# Shaping a minibinder for bacteriophage lambda protein D

The target is bacteriophage lambda head decoration protein D, or possibly one domain of it: MTTLAADAVRDYSLGEIEEYPVIAADIIYQGAAVGENGSGYARPLVAGDPFLGFADRQVDNSAGAAGAKTVRVKTKGRLTLAIAAIAITANDHPAVYASDDDTFTLTVGTNTLIGYVSRWVSTGVAVVEFDTALVKAALQA

The starting design is a minibinder of 93 residues: GPEAERYLEEFKKLYKELIAYIAKLRKEGNPSDKELRELKKIIEKVIDVDEKFVEVADDKDIEKYYAYVAETNKPNMEPLKFLARIINEVENQ

The predicted pose of the binder on its target:
Amino acid sequence: MTTLAADAVRDYSLGEIEEYPVIAADIIYQGAAVGENGSGYARPLVAGDPFLGFADRQVDNSAGAAGAKTVRVKTKGRLTLAIAAIAITANDHPAVYASDDDTFTLTVGTNTLIGYVSRWVSTGVAVVEFDTALVKAALQA
Amino acid sequence: GPEAERYLEEFKKLYKELIAYIAKLRKEGNPSDKELRELKKIIEKVIDVDEKFVEVADDKDIEKYYAYVAETNKPNMEPLKFLARIINEVENQ
Repeated sequence: MTTLAADAVRDYSLGEIEEYPVIAADIIYQGAAVGENGSGYARPLVAGDPFLGFADRQVDNSAGAAGAKTVRVKTKGRLTLAIAAIAITANDHPAVYASDDDTFTLTVGTNTLIGYVSRWVSTGVAVVEFDTALVKAALQA
Repeated sequence: GPEAERYLEEFKKLYKELIAYIAKLRKEGNPSDKELRELKKIIEKVIDVDEKFVEVADDKDIEKYYAYVAETNKPNMEPLKFLARIINEVENQ
């Protein structure tokens, strides 16, 4: 067991943006929900992928090997999403899941948890709060 | 009950109007300030009837409402995504 014997200088960041290597032969569009493919590469989210965040800008790796390019993702925030099942009762903050990089649902199924409704906007539309740290914590509960 | 049924029918009418207007704006692109004000008015009418419905609805009425919303929104997700984008752009000013 080791305890520090001197100061350790650490370089901190806010953690709201991350970069991940991108899967081979694919394009991640700006605003896409981004998932992890099981081997450490980011891709347009597939249901069941661990959620990495929303893509900050397009990354075209269509001609590249895995990891040839990286994608910047927003790991926390709020955004307005269209969700078919959203009704006036959504102010009880239901969990929100992604079934692909642009399809969002309240149905668990095999879908990926991304966050929770922050507030109802109108039927079919809600503000969703996402935070990849909170998603990880919810999965451990 | 019959009061909830009247509000549900009014909701269906107004919601179809909303979806049609969003689809029109999506096809035209770049809504004007006047068009955005009209969109807001339609949304407010839908919200008003939603609130009235919930005040008088029983569990069976709520089930009908959820079924209608899900069935209606499923083929209209592209207009709804466009609305969500407009709202994101306005709120992120």

The site spans two stretches of the target. One runs from strand residues T80 to A82, through an alanine-rich loop, to I88 and T89. The other runs from R119 to V125, and target D102 lies nearby. Much of this surface offers small or nonpolar side chains and backbone groups available for hydrogen bonding.

All structures and outcomes here are model-based predictions, and none has been tested experimentally. Each candidate is made from, and compared with, the best design so far, called the working design.

## 1. I87->A

What happens when binder I87, in helix 4, shrinks to alanine?

Result: The edit is predicted to be tolerated. Isoleucine rests against target T80, which alanine only grazes. Binder N88 also loses its hold on T80, and binder D50 parts from target W120, at no evident cost. The working design stays as it is.

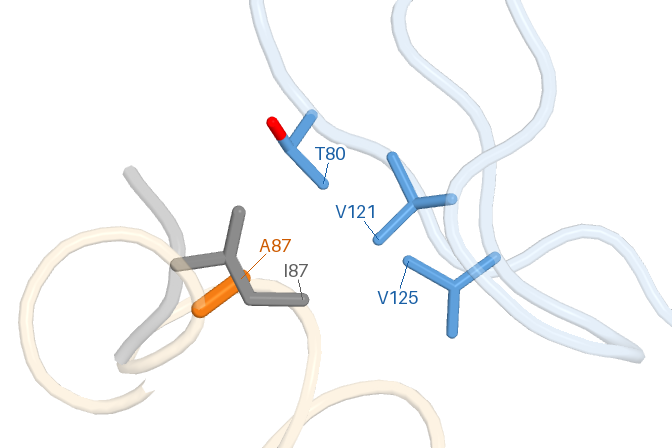
Binder I87->A, with the old side chain in gray, the new one in orange, and target T80, V121 and V125 in blue. These views use one predicted model apiece and draw its polar contacts as dashes; the text goes by what most predictions agree on, which may be fewer bonds.

## 2. A84->M

How does methionine fare in place of binder A84, also in helix 4?

Result: This candidate is a poorer predicted binder. Alanine sits against target T80 and L81, whereas with methionine the binder cannot be placed reliably. The longer side chain may lack room.

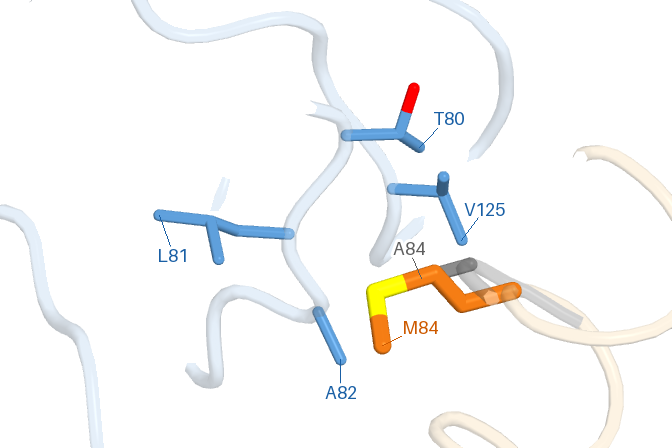
Binder A84->M beside target T80, L81, A82 and V125.

## 3. A84->E

What if binder A84 becomes a negatively charged glutamate?

Result: The edit is expected to hurt. Alanine's fit against target T80 and L81 gives way to an uncertain complex. Added size, a buried charge or both could be responsible.

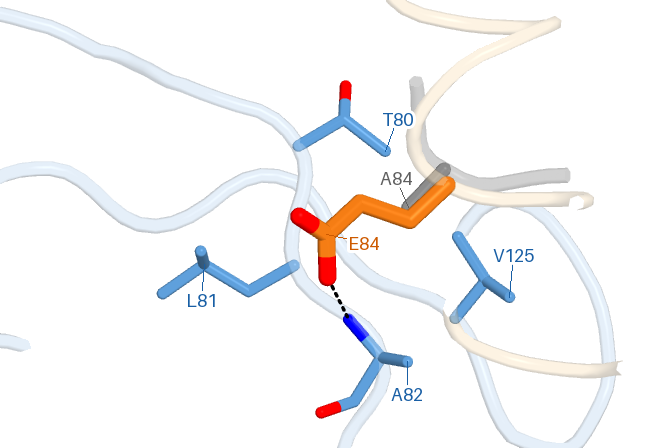
Binder A84->E with target T80, L81, A82 and V125.

## 4. K81->R

Does exchanging binder K81 in helix 4 for arginine matter?

Result: It is expected to make little difference. Both residues form a salt bridge with target D102 and a hydrogen bond to its backbone. Arginine gives up target A82 but adds a hydrogen bond to target T103. The preserved charge pair plausibly explains the tie, and K81 stays.

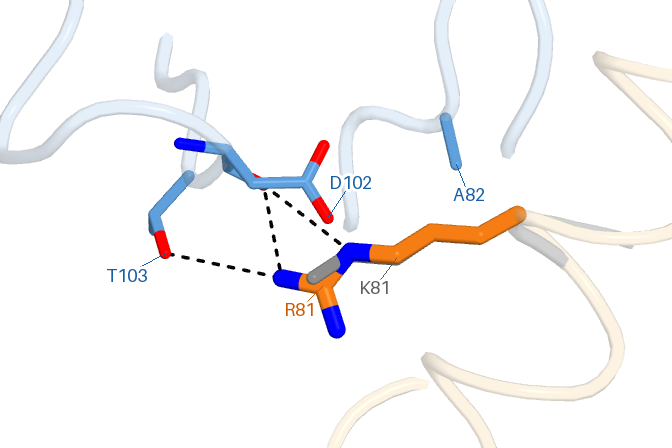
Binder K81->R near target A82, D102 and T103.

## 5. A84->F

What does an aromatic ring do at binder position 84?

Result: Phenylalanine is predicted to be damaging. No dependable arrangement of the two proteins emerges. The ring is nonpolar like alanine, but probably too bulky to lie against target T80 and L81.

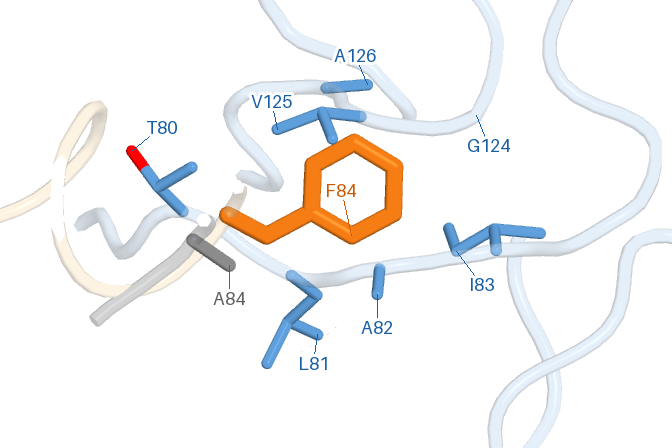
Binder A84->F, laid onto the earlier design's pose, among target T80 to I83 and G124 to A126.

## 6. I87->F

How does the design respond to phenylalanine at binder position 87?

Result: The ring is predicted to be tolerated. It keeps isoleucine's contact with target T80 and reaches target V121, while binder K81 loses touch with target A82. There seems to be room here but no reward for filling it, so I87 remains.

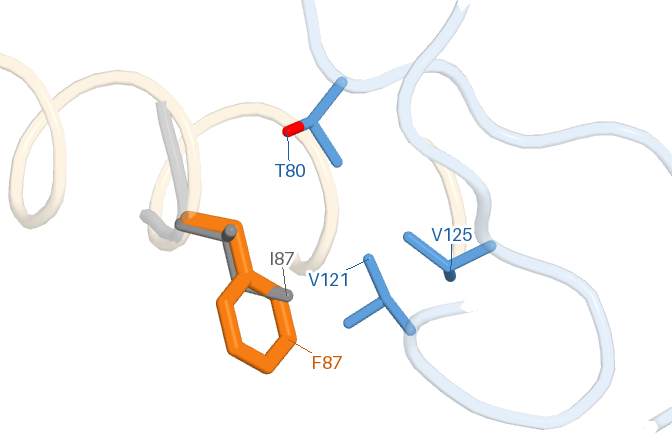
Binder I87->F alongside target T80, V121 and V125.

## 7. A84->N

What follows when binder A84 becomes asparagine, which is polar but uncharged?

Result: The candidate is a poorer predicted binder. Its position on the target is unresolved. Even a modest, neutral side chain appears too much for the space alanine occupies beside target T80 and L81.

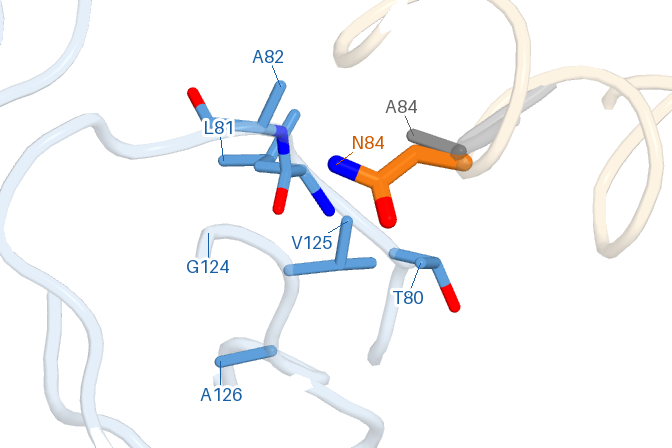
Binder A84->N, superimposed on the earlier design's pose, with target T80 to A82 and G124 to A126.

## 8. E91->Y

What is the effect of tyrosine in place of binder E91 in helix 4?

Result: The edit is predicted to be neutral and is not kept. Glutamate's salt bridge with target R119 disappears, and tyrosine finds no lasting partner. Binder I87 gains target V121, while binder K81 and N88 release target A82 and T80, respectively. The salt bridge appears dispensable.

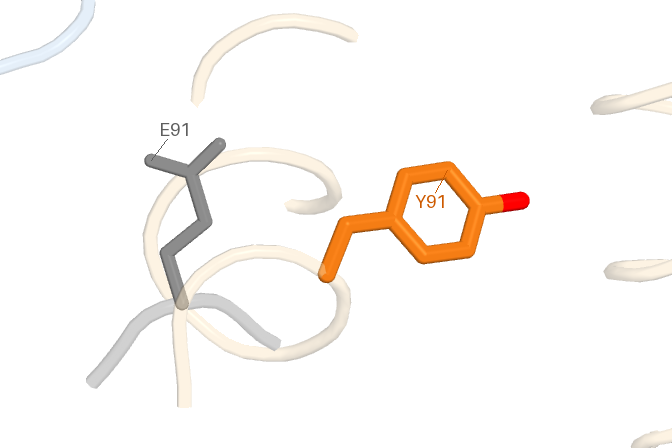
Binder E91->Y, with the old binder laid onto the new pose and no target residue close enough to draw.

## 9. V69->P

How does proline fare at binder V69, in helix 3?

Result: Proline is expected to hurt. Valine leans on target T123, but the edited binder has no trustworthy placement. Proline lacks the backbone hydrogen that helices use for bonding, so it may distort helix 3.

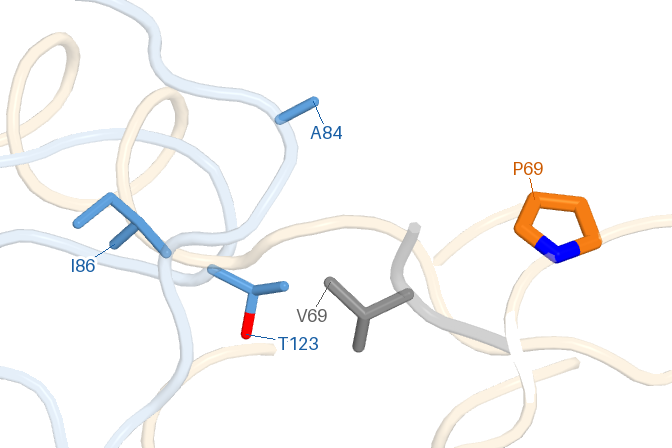
Binder V69->P, laid onto the earlier design's pose, near target A84, I86 and T123.

## 10. L80->F

What if binder L80, in helix 4, becomes phenylalanine?

Result: This edit is predicted to be damaging. Leucine only brushes target A82, T123, G124 and V125, yet the ring leaves the complex ill defined. Light contact with several neighbors may mean there is little spare room.

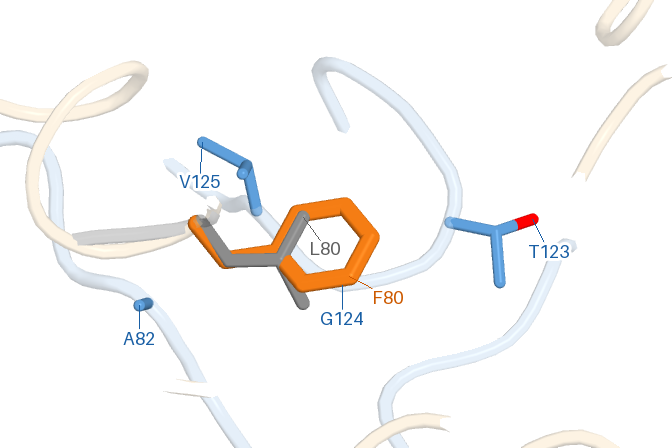
Binder L80->F among target A82, T123, G124 and V125.

## 11. L83->F

What does the same exchange do at binder L83, a helical turn further along?

Result: Here phenylalanine is predicted to be tolerated. It retains leucine's contact with target V125 and adds target S122, while binder M77 loses target I83. With no net gain, the starting sequence is still the working design.

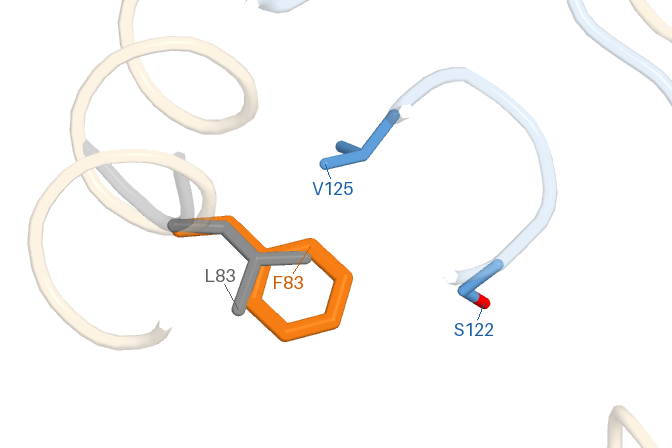
Binder L83->F next to target S122 and V125.

## 12. A70->E

What happens when binder A70, in helix 3, becomes glutamate?

Result: The edit is expected to help, and it enters the working design. Alanine has no consistent target contact, whereas glutamate just reaches target A84 and A85. Binder K81 loses target A82. These small shifts do not clearly explain the gain.

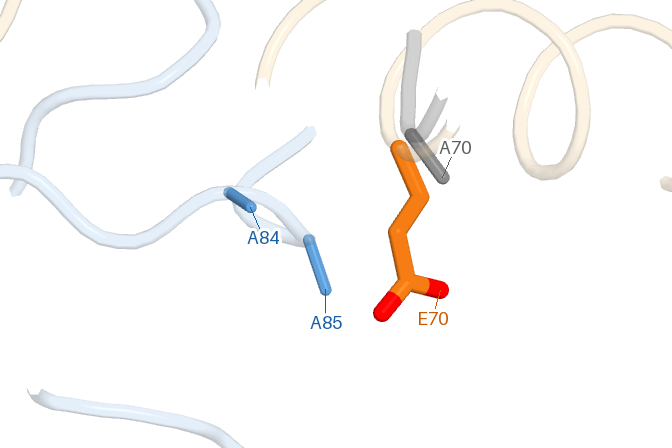
Binder A70->E beside target A84 and A85.

## 13. Y66->L

With E70 in place, how does leucine compare with binder Y66 in helix 3?

Result: This candidate is a far better predicted binder and becomes the working design. Tyrosine lies against target A87 and T89 and hydrogen bonds to T89, while leucine only skims both. Elsewhere, binder I47 gains contact with target S122. Removing the bulky ring may let the helices settle more favorably, though the contacts alone do not establish this.

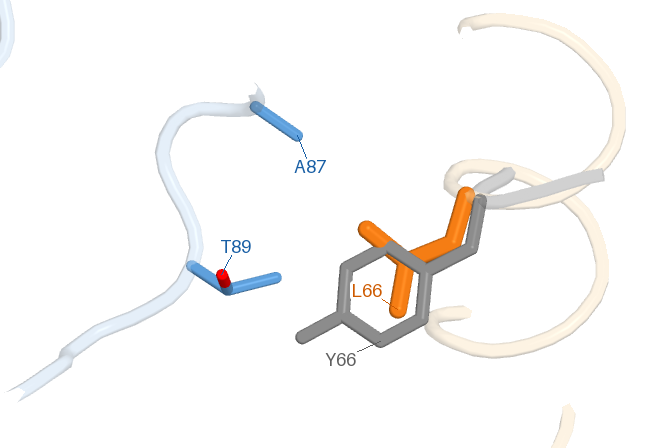
Binder Y66->L with target A87 and T89.

## 14. A84->L

How does this working design respond to leucine at binder position 84?

Result: Leucine is predicted to be severely damaging. Alanine now nestles against target T80, L81 and A82, and replacing it leaves no credible bound arrangement. Every replacement tried here is larger, which points to size as the shared problem.

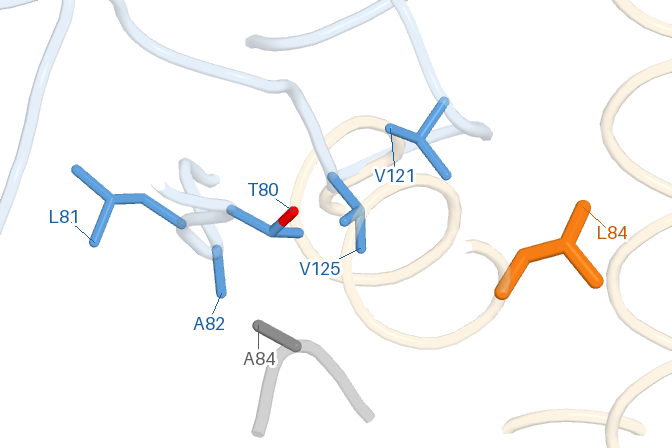
Binder A84->L, overlaid on the earlier design's pose, with target T80, L81, A82, V121 and V125.

## 15. K81->Y

What comes of replacing binder K81 with tyrosine?

Result: The edit is expected to hurt. Tyrosine rests on target A82 but forfeits lysine's salt bridge, backbone hydrogen bond and packing with target D102. Since arginine preserves these and is tolerated, a long, positive side chain seems to suit this spot.

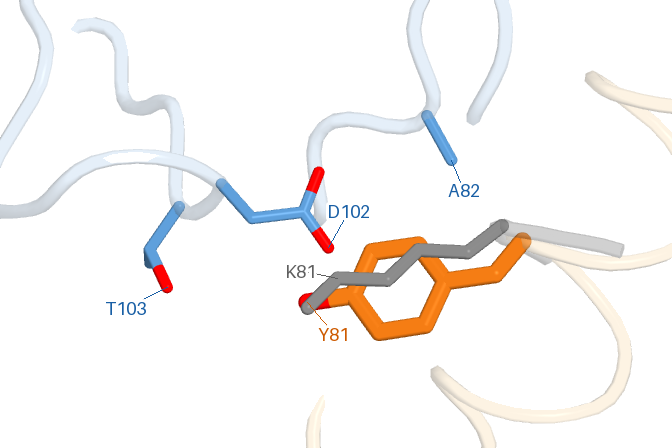
Binder K81->Y near target A82, D102 and T103.

## 16. Y65->F

Does it matter if binder Y65, in helix 3, loses its hydroxyl group?

Result: Phenylalanine is predicted to be tolerated, though Y65 stays. The ring still meets target A87 but no longer touches target I88 or bonds to its backbone. That hydrogen bond may add little, perhaps because water can satisfy the same groups.

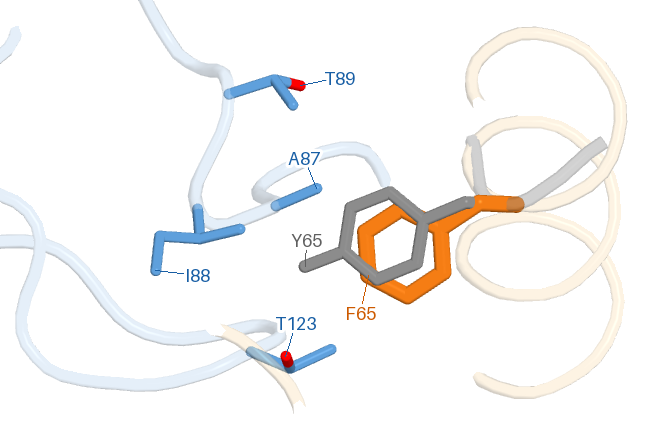
Binder Y65->F alongside target A87, I88, T89 and T123.

## 17. L18->E

What does glutamate do in place of binder L18, in helix 1?

Result: The edit is predicted to be advantageous and joins the working design. Neither residue makes sustained contact with the target, and binder E51 loses its contact with target I88. The contacts leave this gain unexplained.

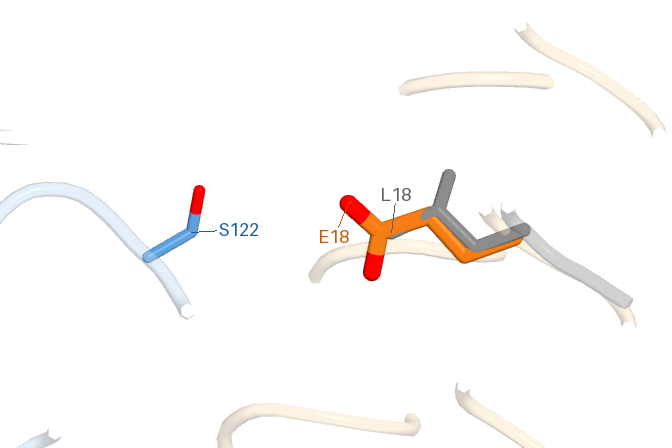
Binder L18->E shown with target S122.

## 18. M77->I

How does isoleucine compare with binder M77, in helix 4?

Result: The candidate is a comparable predicted binder, so M77 is retained. Flexible methionine spans target A82, I83 and A84, while the shorter, branched isoleucine meets only A82. The extra reach appears inessential.

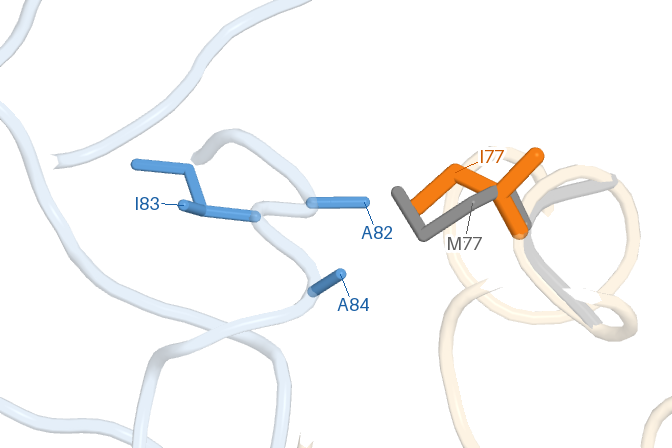
Binder M77->I, with the old binder laid onto the new pose, beside target A82, I83 and A84.

## What this target wants

The best design overall carries A70->E, Y66->L and L18->E. It is a far better predicted binder than the start, and its interface is modelled with confidence.

Its sequence is: GPEAERYLEEFKKLYKEEIAYIAKLRKEGNPSDKELRELKKIIEKVIDVDEKFVEVADDKDIEKYLAYVEETNKPNMEPLKFLARIINEVENQ

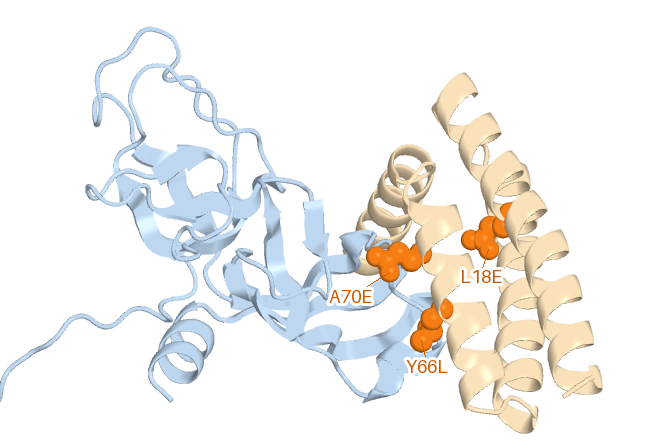
The whole final complex, with the target in pale blue, the binder in pale orange and side chains that differ from the start as orange spheres.

Along binder helix 4, the predictions favor a small alanine at position 84, against target T80 and L81, and lysine or arginine at 81, paired with target D102. They prefer leucine to phenylalanine at binder position 80. Binder positions 65, 77, 83, 87 and 91 accept the replacements tried.

On binder helix 3, the predictions favor leucine over tyrosine at 66, valine over proline at 69, and glutamate at 70, which in the final model lies against target A84 and A85. Glutamate is also favored at binder position 18, without steady target contact.

The rest of the modelled interface includes binder F11, Y15 and D50 around target T123, binder I47 against target W120, and binder V54 against target I88. Binder N73 and N88 hydrogen bond to the target backbone. These positions are unedited, so their preferences remain open.

The predictions argue against enlarging binder A84 or L80, putting proline at binder position 69, or giving up the positive charge that faces target D102.